The target was a UbiC transcription regulator-associated domain-containing protein from Pseudonocardiaceae.

Target sequence: MYARLEESGRRVASFAEKVGSRMPTPEEASRLQLGQGVTVLTVARVAYAQDGTPLEVNDMVLPADRCELTYEWTAD

Starting nanobody, numbered sequentially along the chain: QVQLVESGGGLVQAGGSLRLSCAASGSISSFLLTGWYRQAPGKQRELVAAILIDGRTSYADSVKGRFTLSRDNAKNTVYLQMNSLKPEDTAVYYCNVLDHRLYWGQGTQVTVSS

In silico complex, binder last:
């Protein structure tokens, strides 16, 4: 979830992200209604201003059988 | 699972210095973010200083020039050197890291008397 932090007068300039996978905890399996053997994707992301100030931090747990992550960027 | 152990808080007179430490159970060079936040009674938690995975540091305007964030990767420890302390710096200081999840320390009290 990307929360609004621009009240400080700073804009999001970039992101850093860590993606992983693991078996869910029992709480995650119940909350996400996961079948047996379904893994989760973990996504941690920081949004930060041009000067490096962190503006938003987010961590997500996603069902791997129903979600995928897609990335597009330019070389250089 | 990352565990964080904070130390170095205490009572100090205005104009004095303290150094806070935060020892992490994981490799701090791999964390997306490592930082210090603080919360004074009746106020929202606010950023004090942060270091990103690429090594850039940032500081709240209220502490720039007085506080310095540093890290020792061999000891997996982050330090906050706090100089020229003011009563307004009185707060509980929390270390945090963003790895695969966001983790917080238990907090350490800093009290600056006039």

Every structure and outcome here reflects a computed prediction of the interface rather than a laboratory measurement.

## Candidate 1: L32Y+S58Y

The binder's L32, in CDR1, lay against target residues A16, E17, K18 and A44, while S58, in CDR2, touched the target's T53. With both changed to tyrosine, the candidate ranked far worse than the starting sequence, which remained the working design. No reliable pose emerged. One or both rings may have been too bulky, but their effects could not be separated.

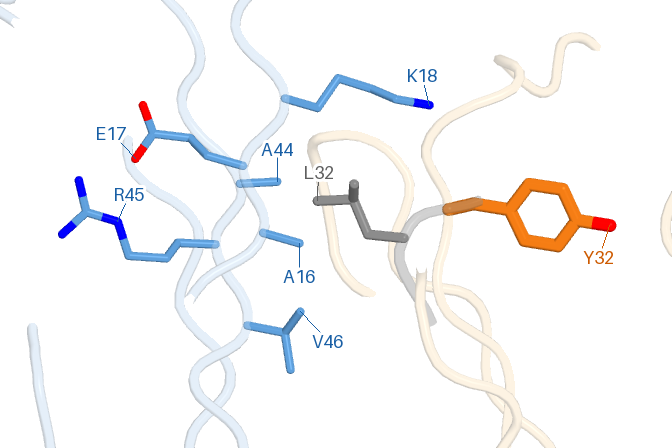
L32Y laid onto the earlier pose near target A16, E17, K18 and A44, with the old side chain gray, the new one orange and target residues blue. Dashes in these pictures mark polar contacts in a single prediction; the description keeps to bonds found in a majority of the models.

## Candidate 2: H100Y

Tyrosine replaced H100, a CDR3 residue resting against the target's K18. The ranking hardly moved, and histidine stayed. Y100 reached target V19 and G20 as well as K18, suggesting that wider contact alone was worth little here.

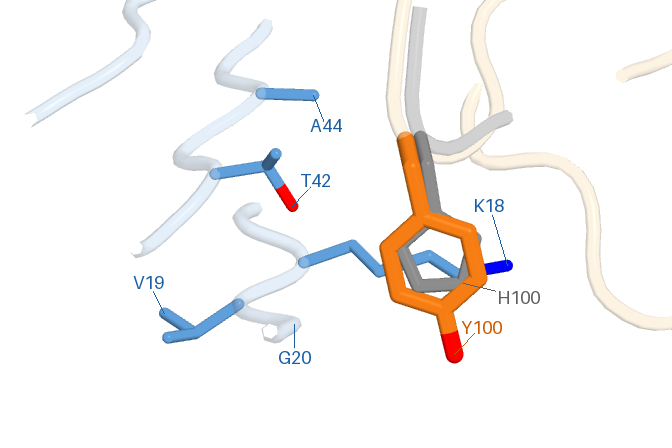
H100Y beside target K18, V19 and G20.

## Candidate 3: L52M+L98M

Two leucines became methionine: L52 in CDR2, which touched target Y48 and G52, and L98 in CDR3, which covered the target's strand residues A44, R45, V46 and V57. The pair outperformed the working design in silico and was carried forward.

M52 kept the same partners, and M98 kept all but R45. The binder's L32 and L33 both gained contact with target V46, while its L102 lost a backbone hydrogen bond to target D59. Flexible methionine may have fitted the nonpolar surface more closely, although this candidate alone could not assign the credit.

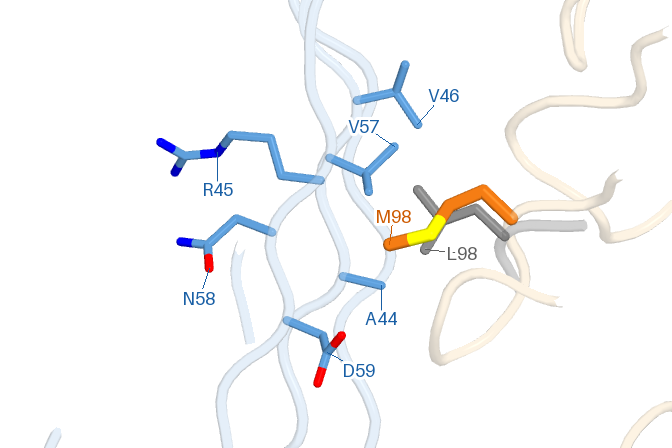
L98M among target A44, R45, V46 and V57.

## Candidate 4: M98L

M98, seated on target A44, V46 and V57, was returned to leucine with M52 left in place. This ranked worse, so methionine was retained. L98 touched the same residues, but the binder's L32 and L33 lost target V46. The unbranched side chain at 98 therefore seemed to help by letting CDR1 settle against the same patch.

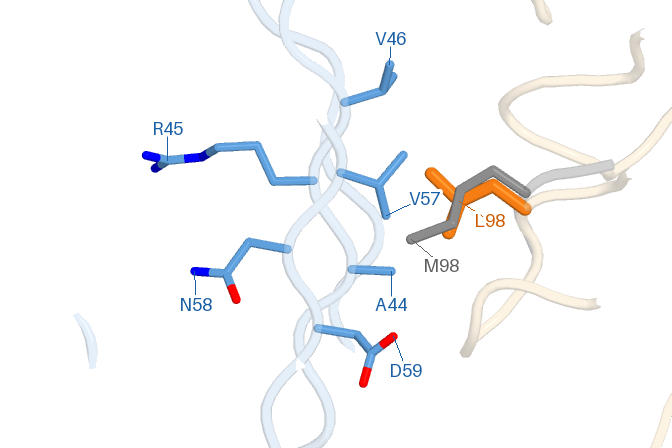
M98L against target A44, V46 and V57.

## Candidate 5: S58R

Arginine took the place of S58, which only grazed the target loop of D51, G52 and T53. The candidate underperformed severely in silico and was dropped. It could not be placed reliably on the target, leaving no contacts to interpret. Limited room beside the loop would fit both this result and the earlier one involving S58Y.

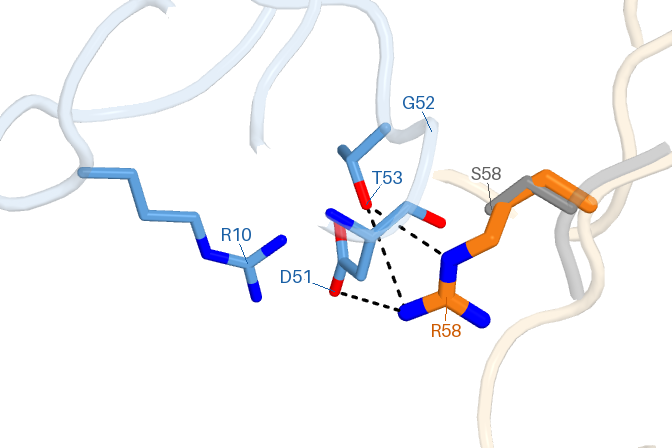
S58R near target R10, D51, G52 and T53.

## Candidate 6: R101K+L102V

Two conservative replacements were made in CDR3, where R101 brushed the target's D59 and L102 leaned on its V57. Together they ranked worse, and neither was kept.

K101 found no stable partner, while V102 still met V57. New contacts formed elsewhere, including a hydrogen bond from the binder's S58 to the backbone of target D51, but binder residues L33, A50 and M98 lost target V46, P54 and A44, respectively. That lost nonpolar packing may have outweighed the gains.

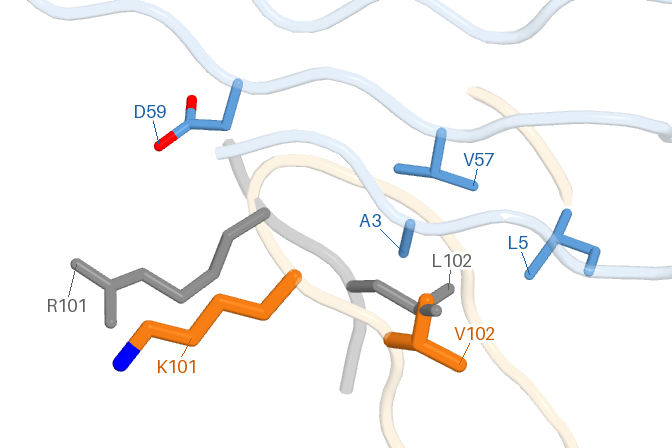
R101K+L102V with target L5, V57 and D59.

## Candidate 7: L33F

In CDR1, L33 touched target V46 and P54 before it was exchanged for phenylalanine. The result ranked better and became the working design. F33 held both contacts and added target L5 and V57, while the framework residue L47 picked up target T53. The broad ring probably spanned a hydrophobic patch that leucine had only partly covered.

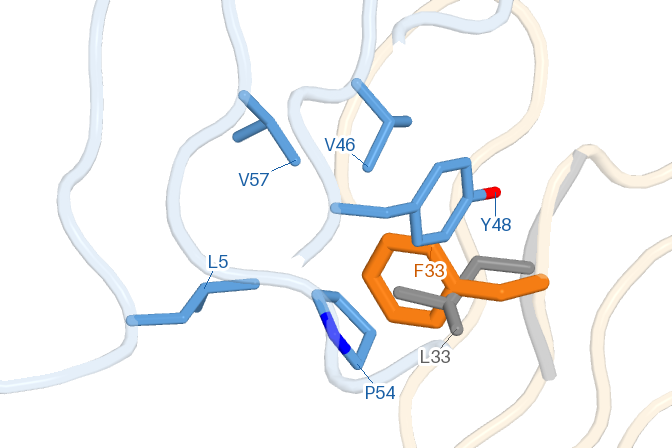
L33F among target L5, V46, Y48, P54 and V57.

## Candidate 8: H100D

H100, still lying against the target's K18, was changed to aspartate. This candidate outperformed the working design in silico and succeeded it. D100 formed a salt bridge with target R22 and touched T42. Since tyrosine had made no real difference here, the likely gain was a negative charge placed beside a basic part of the target.

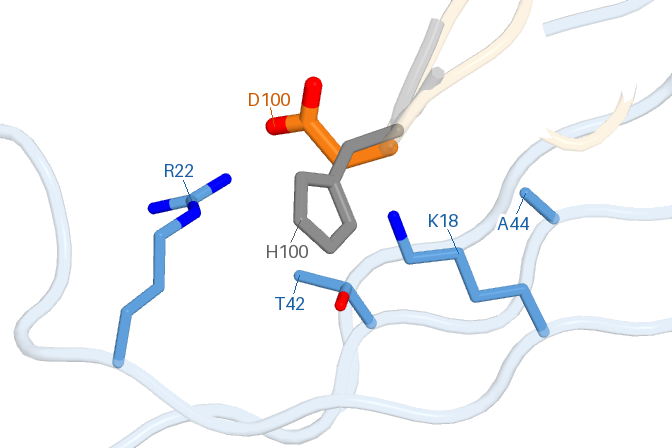
H100D with target K18, R22 and T42.

## Candidate 9: F33L+M98L

Both positions reverted to leucine. F33 had been touching target L5, V46, Y48, P54 and V57, and M98 target A44, V46 and V57. The double reversion ranked worse and was discarded.

L33 retained only P54, although L98 kept the methionine's partners. The binder's L32 lost target V46 and its L47 lost T53, while its Y37 and W104 met target L5. Those additions apparently did not make up for thinner coverage of the hydrophobic patch, in keeping with the single replacements at both sites.

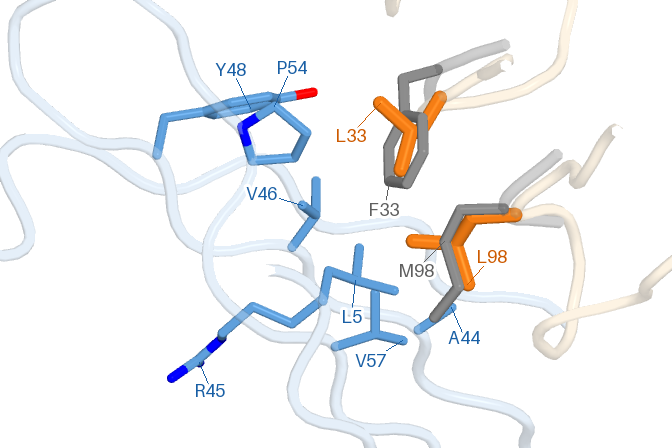
F33L+M98L with target L5, A44, V46, P54 and V57.

## Candidate 10: D100P

Proline was substituted for D100, the partner of target R22 and T42. The candidate ranked far worse, and aspartate stayed. In a shifted pose, P100 lay against target D59, and the binder's F33 left target L5, V46 and V57 while gaining G52. Proline removed the charge and probably also constrained CDR3, which could explain why the disturbance reached CDR1.

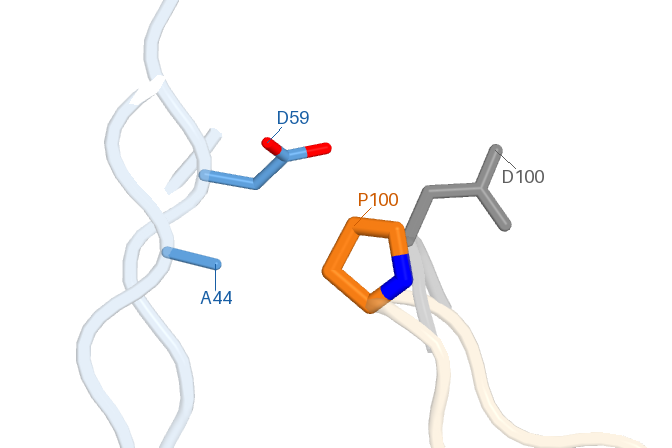
D100P near target A44 and D59, with the old binder laid onto the new pose.

## Candidate 11: S30A

Alanine replaced S30 in CDR1, which was hydrogen-bonded to the target's K18 through both backbone and side chain. The two designs ranked about equally, and serine was kept. A30 preserved the backbone bond, so the hydroxyl appeared to contribute little.

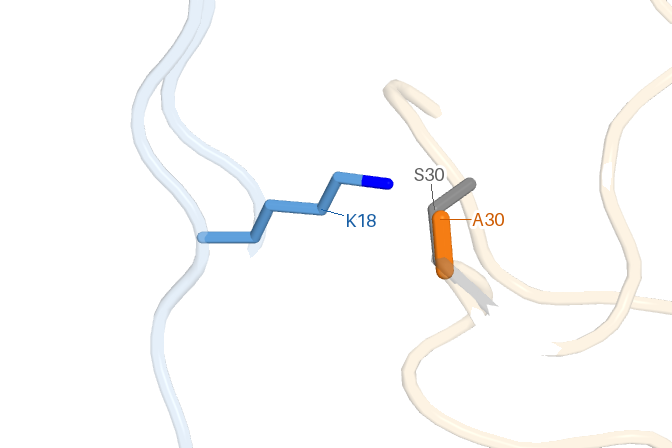
S30A beside target K18.

## Candidate 12: L32P

The binder's L32, here changed to proline, had rested on target K18, A44 and V46 and made a backbone hydrogen bond to Y48. The candidate underperformed by a wide margin in silico and was set aside. The prediction gave no dependable pose. Proline lacks an amide hydrogen and restricts the main chain, so it may have disrupted both the hydrogen bonding and the packing of CDR1.

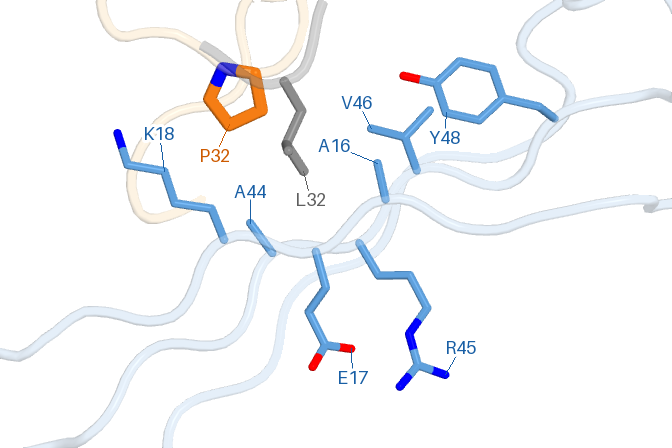
L32P with target K18, A44, V46 and Y48.

## Candidate 13: M98L+D100F

These CDR3 replacements removed M98 from target A44, V46 and V57, and D100 from target R22 and T42. The combination ranked far worse, leaving the working design unchanged.

L98 touched only V46 and V57, and F100 lay on target K18 and G20 with no salt bridge. The binder's F33 lost target Y48, while its W104 gained L5. M98L alone had already been unfavorable, and losing the charge plausibly added to the cost, though D100F was never tried separately.

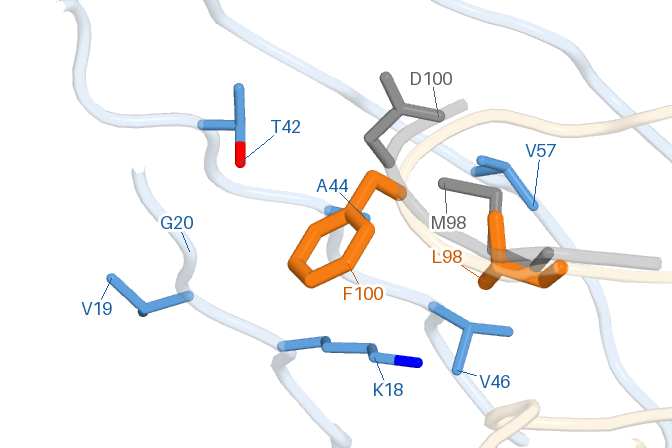
M98L+D100F with target K18, G20, A44, V46 and V57.

## Candidate 14: D100N

D100, paired with target R22 and touching T42, became asparagine, which is similar in size but neutral. It underperformed in silico and was not adopted. N100 made only glancing contact with target A44 and D59. This was the clearest sign that aspartate's advantage came from its charge rather than its shape.

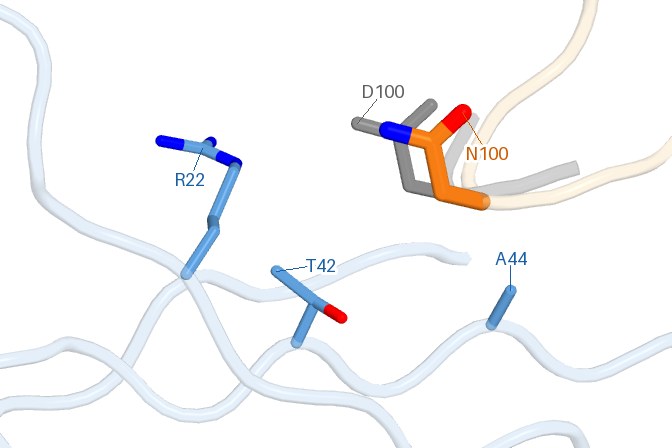
D100N near target R22, T42 and A44.

## Candidate 15: S30Q

Glutamine was placed at position 30, where serine made backbone and side-chain hydrogen bonds to target K18. No appreciable change in rank followed, and the working design stood. Only the backbone bond remained, so the longer polar side chain seemed tolerated without adding anything.

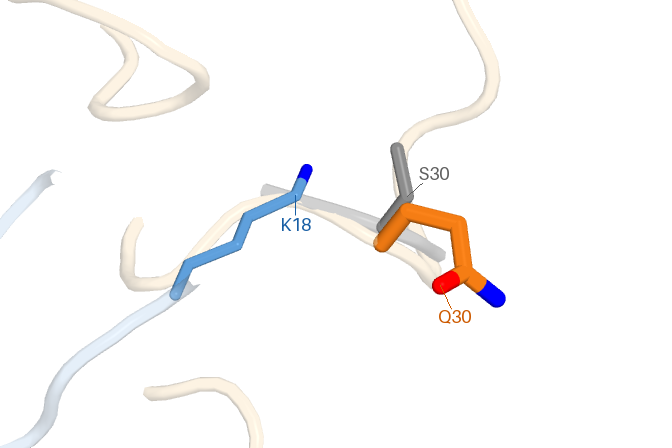
S30Q beside target K18.

## Candidate 16: S30E

The same serine, bonded to target K18, was exchanged for glutamate. This candidate ranked about level with the working design and was not carried forward. E30 kept the backbone bond but formed no salt bridge with the lysine. Proximity to an opposite charge was apparently not enough without a geometry that paired the side chains.

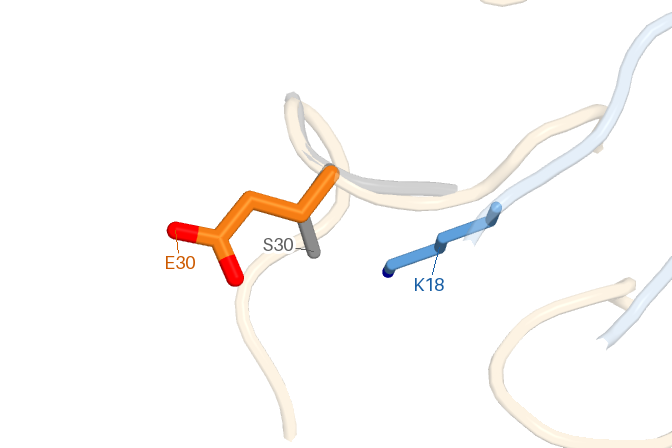
S30E beside target K18.

## The final design

The best design overall was candidate 8, which carried L33F+L52M+L98M+H100D. It ranked far better than the start, and its interface was predicted with moderate confidence.

Final sequence: QVQLVESGGGLVQAGGSLRLSCAASGSISSFLFTGWYRQAPGKQRELVAAIMIDGRTSYADSVKGRFTLSRDNAKNTVYLQMNSLKPEDTAVYYCNVMDDRLYWGQGTQVTVSS

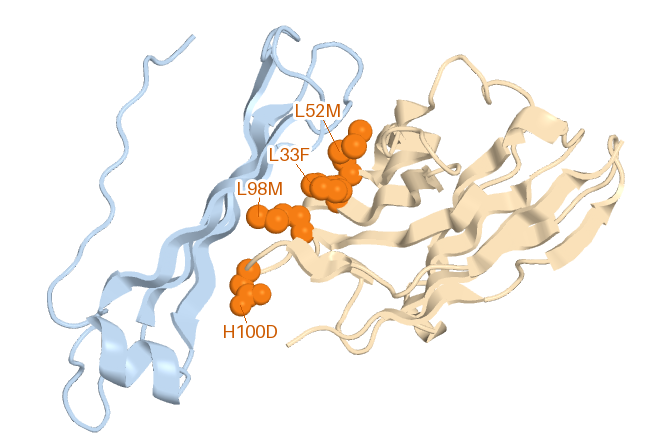
The whole final complex, with the target pale blue, the binder pale orange and the side chains that differ from the start as orange spheres.

The predictions favored a binder that covered the target's hydrophobic patch of L5, A44, V46, Y48, P54 and V57. Phenylalanine at binder position 33 and methionine at 98 each served better than leucine, with L32 and L102 packing alongside. M52 met target Y48 and G52, but its own contribution was never isolated.

At the target's basic residues, the predictions favored negative charge: aspartate at binder position 100 paired with R22, and the unvaried D99 paired with K18. Binder position 30 accepted every side chain tried, probably because its backbone made the bond that mattered.

The predictions argued against proline at binder positions 32 or 100, arginine at 58, and any loss of the charge at 100. They also disfavored L32Y+S58Y and R101K+L102V as pairs, leaving leucine at 32, a small serine at 58 and the original residues at 101 and 102 as the best-supported choices.